Changing an antibody Fv against Immunity protein 51

The target is Immunity protein 51 of a polymorphic toxin system, from Actinomycetes.

Target sequence: MSSSSPYLLVEEPTFVARFLLDPADSEESVANVDAFVDLPDASCWVLTIFTVDEVRRLLGVWRETGEVANGSYFYGVDAVIVPAPGIAVMTAAIRELVRSGDITSAGIRSEGSF

Starting Fv, with heavy and light chains each numbered sequentially: VH: QVQLQESGPGLVKPSETLSLTCTVSGGSVNAFRTIWGWIRQPPGKGLEWIGSIFYAELTNYNPSLKSRVTISVDTSKNQFSLKMNSMTAADTAVYYCARSPAGYGSLLQHLRGPYFDYWGQGTLVTVSS VL: QSALTQPPSVSGAPGQRVAISCTGSSANIGAGNYVHWYQQLPRTAPKLLIYGNNKRPSGVPDRFSGSQSGTSASLVITGLQPEDEADYFCQSTDNSGYAPVFGTGTKVTVL

Predicted complex (target, then binder):
Amino acid sequence: MSSSSPYLLVEEPTFVARFLLDPADSEESVANVDAFVDLPDASCWVLTIFTVDEVRRLLGVWRETGEVANGSYFYGVDAVIVPAPGIAVMTAAIRELVRSGDITSAGIRSEGSF
Amino acid sequence: QVQLQESGPGLVKPSETLSLTCTVSGGSVNAFRTIWGWIRQPPGKGLEWIGSIFYAELTNYNPSLKSRVTISVDTSKNQFSLKMNSMTAADTAVYYCARSPAGYGSLLQHLRGPYFDYWGQGTLVTVSS
Amino acid sequence: QSALTQPPSVSGAPGQRVAISCTGSSANIGAGNYVHWYQQLPRTAPKLLIYGNNKRPSGVPDRFSGSQSGTSASLVITGLQPEDEADYFCQSTDNSGYAPVFGTGTKVTVL
Repeated sequence: MSSSSPYLLVEEPTFVARFLLDPADSEESVANVDAFVDLPDASCWVLTIFTVDEVRRLLGVWRETGEVANGSYFYGVDAVIVPAPGIAVMTAAIRELVRSGDITSAGIRSEGSF
Repeated sequence: QVQLQESGPGLVKPSETLSLTCTVSGGSVNAFRTIWGWIRQPPGKGLEWIGSIFYAELTNYNPSLKSRVTISVDTSKNQFSLKMNSMTAADTAVYYCARSPAGYGSLLQHLRGPYFDYWGQGTLVTVSS
Repeated sequence: QSALTQPPSVSGAPGQRVAISCTGSSANIGAGNYVHWYQQLPRTAPKLLIYGNNKRPSGVPDRFSGSQSGTSASLVITGLQPEDEADYFCQSTDNSGYAPVFGTGTKVTVL
């Protein structure tokens, strides 16, 4: 529990998503965000959600900086890629992952620690 | 420029609890993907990581200290804190707070292999009766 | 968790090259975990010198370089300067990859 938590909460019948929104982003424009998905069985699943354009942008940045082998690939165990920015798009993706059961393959189980 | 400053008592009695606070200025304790850590150094000796906290809620602790350590965040004061129970003479050290910077790849990828780019000045804590 | 092993001291004359080893195991450096390096001047906080095995933060001179091979890492200082006299610590992580583990430290003396 944190009364000062930076989370944007989205409550759905089958999960609660806690998005770690950068203060510089808006709910409509966010393209790169961490999400903690709380399920009714008390499990928590961690995702990083990117838009296609954000992945392209990162690869370009890394090409210039030399990071990640000059941006030669994008890799993330917990990465989910969506076609458009915004919390609404990202929530819809999470809803489908939860409904299908794929959340446990696409996300990493959190224990409140790392 | 992010700056870190430790504060707390310089003297603690054996068996009592140490409480230290790190005040963050020039940035937010909830800064995007930033990890905040505590590291200590006994006089004349090496560095030992105590624990870290991410986004006020995810913690990781040195296994040898885990049973007596708690790290927490107070976002309203822009601070994070260390509480360490059952202090002994072996806990006498300079205590540092430090920052591990943000990455832009996936969250789990950036949490791996942390390094500390900004450090506080350190505060000496002596455990003595 | 095991500390990473460093020689207690190394020395060199101004302008010379010194190398500091950082020896780990298959559970840390040998598992591919990154190695970082810190410089600690007397009575000051550590300062990041090298991260990600071989990357220099802005403001660190190019006479400092890092490398990793097998279960070990190395920090090399070329063109040794009097102001390089300090303690140097390597740091990696444990087998999980999330928990920092520091080396034992090396005192560099400039003769």

Every structure and outcome here is computed, and no binding has been measured.

1. Q: Is predicted binding better after heavy R33->L/L107->E, or not?

A: Not. It is far worse, and the parent sequence stays. In CDR-H1, heavy R33 forms a salt bridge with target D34 and a hydrogen bond with N32. In CDR-H3, heavy L107 rests against target D34 and V46, and its backbone bonds to T48 and D78. The candidate has no reliable docking. Removing a positive charge and adding a negative one near D34 probably hurts, but this candidate cannot separate the two changes.

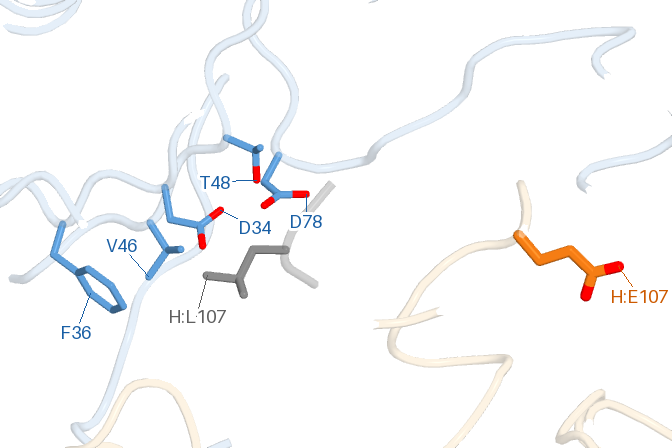
Heavy L107->E, overlaid on the parent pose near target D34, V46, T48 and D78, with the old side chain gray, the new one orange and target residues blue. Here and below, any dashes link polar atoms that lie close in one sampled model; some don't hold up in repeat predictions, and the text doesn't count them.

2. Q: Can you tell me whether heavy S106->K improves or worsens predicted binding?

A: It worsens it greatly, so the parent sequence is kept. Heavy S106, in CDR-H3, hydrogen-bonds to target D78. Lysine might seem a natural partner for aspartate, yet the modelled complex no longer settles into a trustworthy arrangement. The likely inference is that a long side chain does not fit where serine sits.

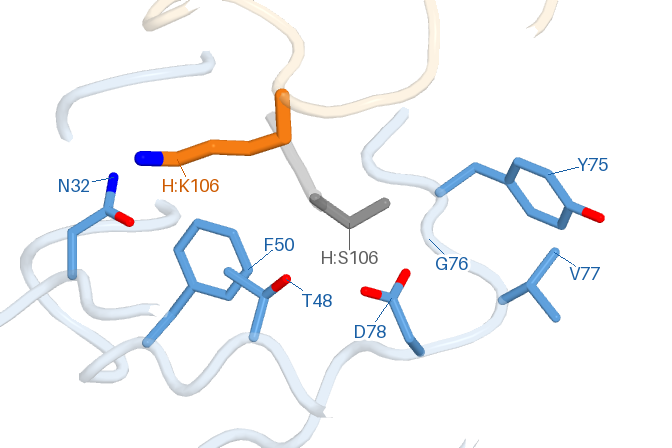
Heavy S106->K, overlaid on the parent pose near target F50, Y75 and D78.

3. Q: What does heavy L108->M do to predicted binding?

A: It strengthens it, and this candidate becomes the parent sequence. The leucine in CDR-H3 touches only target I108. Methionine keeps that contact, reaches target V77 and D78, and adds a backbone hydrogen bond to D78. Its flexible, nonpolar side chain may let the loop sit more snugly on this partly hydrophobic patch.

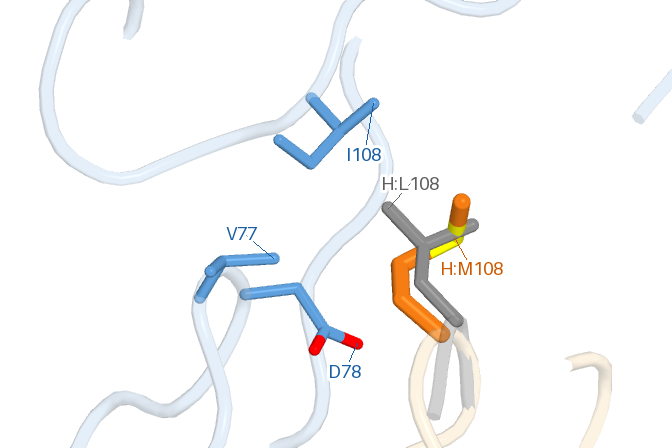
Heavy L108->M with target V77, D78 and I108.

4. Q: Is the heavy G103->H candidate likely to gain or lose affinity?

A: It is predicted to lose affinity, and the change is dropped. Heavy G103, in CDR-H3, has no lasting target contact, and histidine only grazes target E67. Meanwhile heavy M108 loses its backbone bond to target D78, and light Y98 leaves target F114. Glycine may permit a loop shape that supports these other contacts.

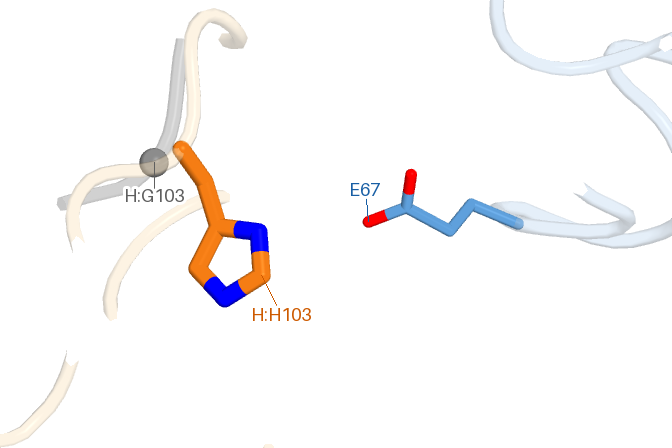
Heavy G103->H with target E67.

5. Q: Is modelled binding better after heavy F32->V/L107->N, or not?

A: No, it is much worse, and the parent sequence stands. Heavy F32, in CDR-H1, lies against target D22, while heavy L107 touches target D34 and bonds through its backbone to T48 and D78. The candidate yields no dependable pose. Valine has less reach than phenylalanine and asparagine is more polar than leucine, so either change could be responsible.

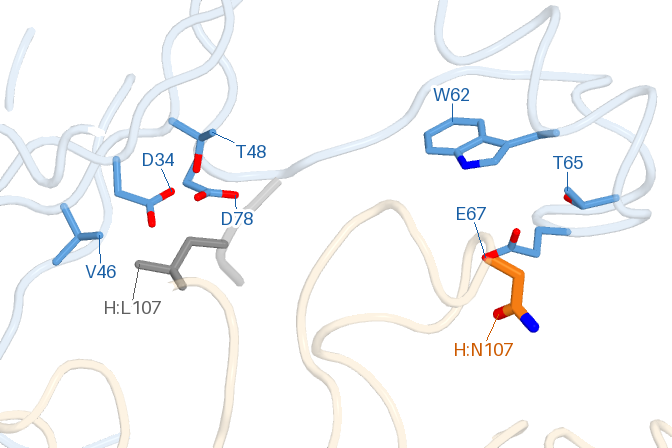
Heavy L107->N, overlaid on the parent pose near target D34, V46, T48 and D78.

6. Q: Does heavy R33->M improve or worsen predicted binding to the target?

A: It worsens it sharply, and arginine stays. Heavy R33 lies against target D34 and forms a salt bridge with it. Methionine offers a long side chain without the charge, and the antibody can no longer be placed with confidence. This single change suggests that the charge pair anchors the interface, which also fits candidate 1.

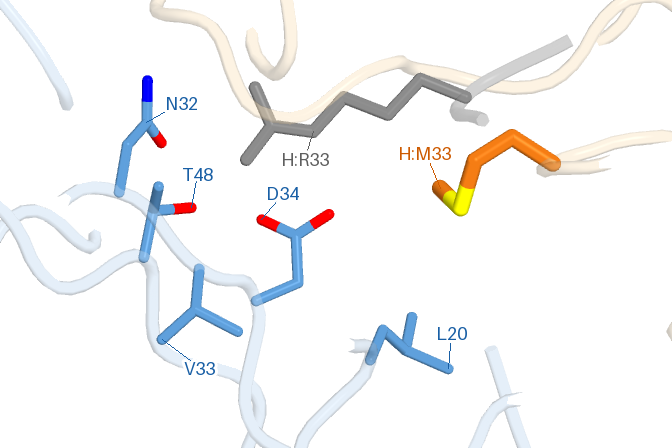
Heavy R33->M with target L20, N32 and D34.

7. Q: What does heavy M108->I/G113->N do to modelled binding?

A: It strengthens it, and both changes enter the parent sequence. Isoleucine retains methionine's contacts with target V77, D78 and I108, including the backbone bond, and adds V46. Heavy 113, also in CDR-H3, has no consistent contact before or after. Elsewhere, heavy F32 gains target L21 and heavy Y55 bonds to D34, while heavy L58 leaves target G112 and heavy T59 loses its backbone bonds to G112 and F114. Fuller hydrophobic packing is a plausible cause, but neither change is tested alone.

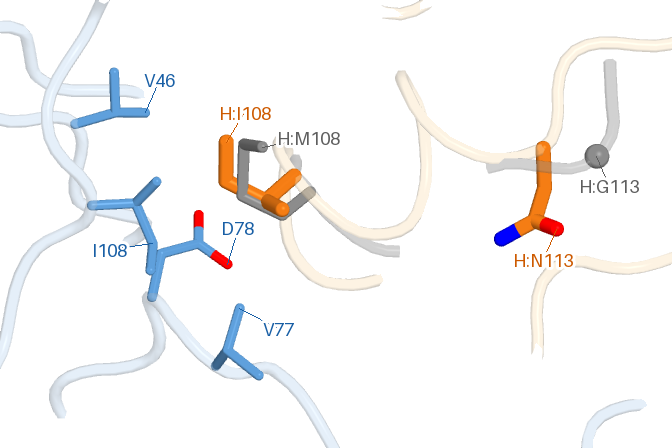
Heavy M108->I/G113->N with target V46, V77, D78 and I108.

8. Q: Is the heavy E57->H/L111->W candidate likely to gain or lose affinity?

A: It is expected to lose a great deal, so neither change is kept. In the parent sequence, heavy E57 of CDR-H2 touches target P6, and heavy L111 of CDR-H3 sits against target F114. No convincing complex forms with the replacements. Tryptophan may crowd F114, or the lost negative charge may matter; the contacts do not settle which.

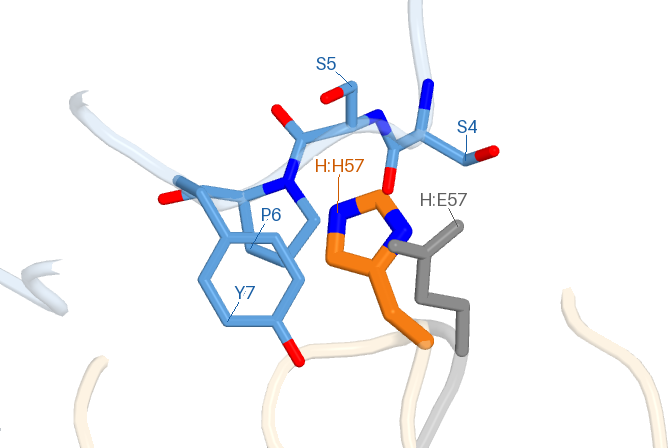
Heavy E57->H, overlaid on the parent pose near target S4, S5, P6 and Y7.

9. Q: Is predicted binding better after heavy F54->R, or not?

A: Not. It is considerably worse, and the parent sequence remains. Heavy F54, in CDR-H2, packs against target F114, whereas arginine forms a salt bridge with target D34. Heavy R33 gains a bond to target N32 and heavy L107 reaches V46, but heavy Y55 loses its bond to D34 and heavy I108 leaves V77. A charge in this nonpolar position may disturb its neighbours more than the salt bridge can repay.

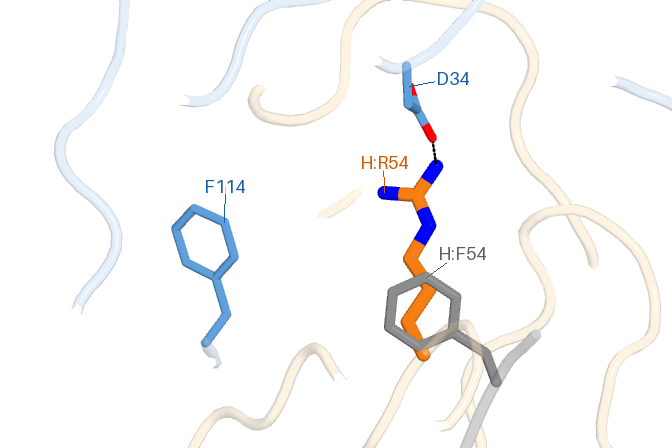
Heavy F54->R with target D34 and F114.

10. Q: Can you tell me whether heavy F54->I improves or worsens predicted binding?

A: Neither; it looks neutral, and the parent sequence keeps phenylalanine. Isoleucine gives up target F114 and finds no regular partner. However, heavy R33 now packs against target D34, and heavy Y55 and E57 both reach target F36, which may compensate. The ring thus seems dispensable, so the loss in candidate 9 more likely comes from introducing arginine.

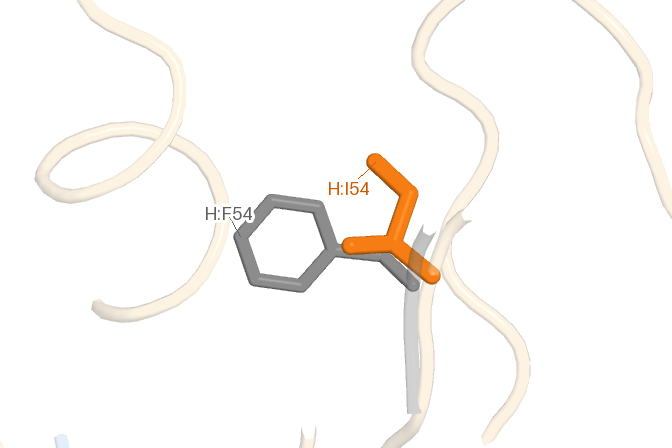
Heavy F54->I, with the old binder overlaid on the new pose and no target residue near enough to draw.

11. Q: What does heavy T59->N/Y104->Q do to predicted binding?

A: It weakens it, and both changes are set aside. At heavy 59, in CDR-H2, a backbone bond to target S113 gives way to one with F114. At heavy 104, in CDR-H3, glutamine keeps the backbone bond to target N32 and adds contact with target L58. Heavy R33 gains target N32 and heavy L107 gains V46, while heavy F54 loses F114. These contacts do not clearly explain the decline.

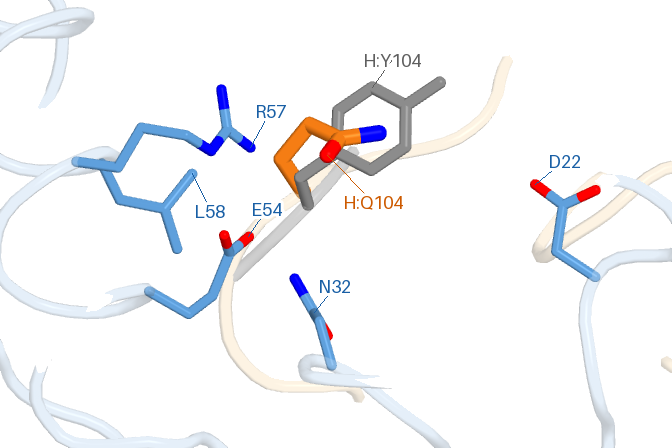
Heavy Y104->Q with target D22, N32 and L58.

12. Q: Is the heavy T59->Y/R112->G candidate likely to gain or lose affinity?

A: A loss is predicted, so the parent sequence holds. Tyrosine replaces the backbone bond to target S113 with bonds to G112 and F114, and lies against G112 and S113. Heavy 112, in CDR-H3, has no persistent contact as either residue. Heavy N30 and R33 gain target P6 and N32 respectively, but heavy F54 loses F114, and heavy Y55 and L107 lose interactions with D34. Gripping the target's tail may cost contacts around D34, or glycine may loosen the loop.

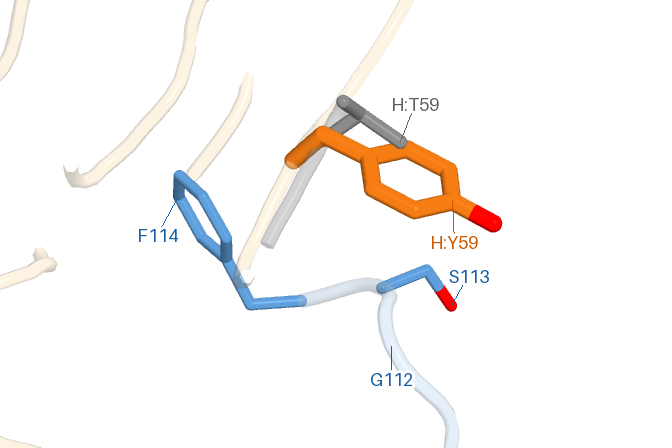
Heavy T59->Y with target G112, S113 and F114, the old binder overlaid on the new pose.

13. Q: Is modelled binding better after heavy Y55->R, or not?

A: Better, yes, and this becomes the parent sequence. Heavy Y55, in CDR-H2, touches target P6 and L20 and hydrogen-bonds to D34. Arginine instead forms a salt bridge with D34 and packs against D34 and F36. Heavy R33, A56 and E57 gain target N32, L20 and F36 respectively, while heavy S106 loses F50 and D78, and heavy L107 leaves D34. Unlike position 54, this position already engages D34, which probably lets it use a positive charge well.

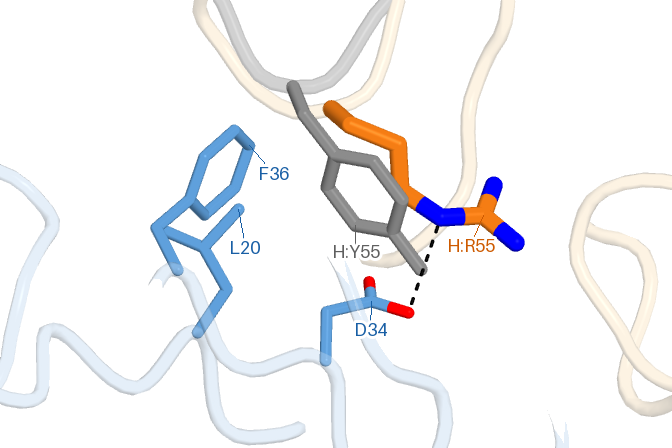
Heavy Y55->R with target L20, D34 and F36, the old binder overlaid on the new pose.

14. Q: Does heavy G105->L improve or worsen predicted binding?

A: It worsens it greatly, and glycine stays. Heavy G105, in CDR-H3, lightly brushes target T48, F50 and W62. Leucine contacts target Y75 instead, and the antibody docks differently. Although the nearby aromatic residues might seem to invite a hydrophobic partner, there is probably no room for one in the parent pose.

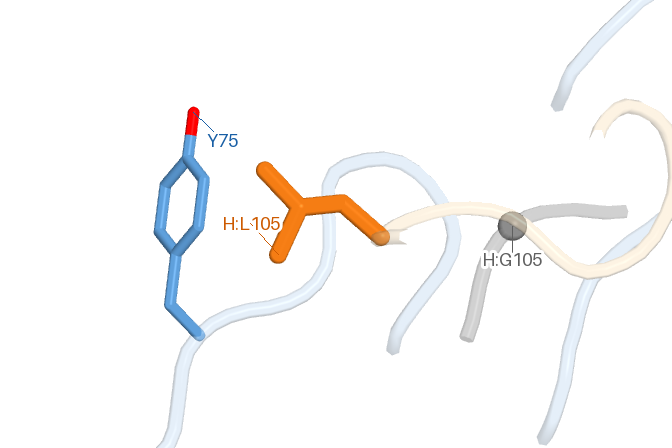
Heavy G105->L with target Y75, the old binder overlaid on the new pose.

The best design is candidate 13, which differs from the start by heavy Y55->R/L108->I/G113->N. Its predicted binding is far better than the start's, and its interface is modelled with confidence.

Final sequence: VH: QVQLQESGPGLVKPSETLSLTCTVSGGSVNAFRTIWGWIRQPPGKGLEWIGSIFRAELTNYNPSLKSRVTISVDTSKNQFSLKMNSMTAADTAVYYCARSPAGYGSLIQHLRNPYFDYWGQGTLVTVSS VL: QSALTQPPSVSGAPGQRVAISCTGSSANIGAGNYVHWYQQLPRTAPKLLIYGNNKRPSGVPDRFSGSQSGTSASLVITGLQPEDEADYFCQSTDNSGYAPVFGTGTKVTVL

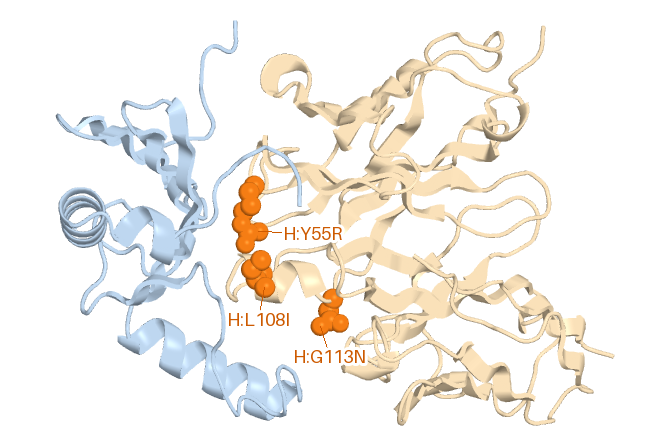
The final complex, with the target pale blue, the binder pale orange and side chains that differ from the start as orange spheres.

The predictions favor positive charge at target D34, supplied by arginines at heavy 33 and 55. They favor a hydrophobic side chain at heavy 108, facing target I108: methionine beats leucine, and isoleucine does better still when accompanied by heavy N113. Target F114 is surrounded by heavy F54, L58, N60, L107 and L111, with isoleucine tolerated at heavy 54. Heavy E57 pairs with target R18, and the backbone of heavy L107 bonds to target T48 and D78. Heavy E57, L107 and L111 are only ever replaced alongside another change, so their individual needs remain uncertain.

The predictions also favor small residues in CDR-H3 at heavy G103, G105 and S106. They argue against bulk at those positions, against removing the charge at heavy 33, and against arginine at heavy 54, even though it reaches target D34.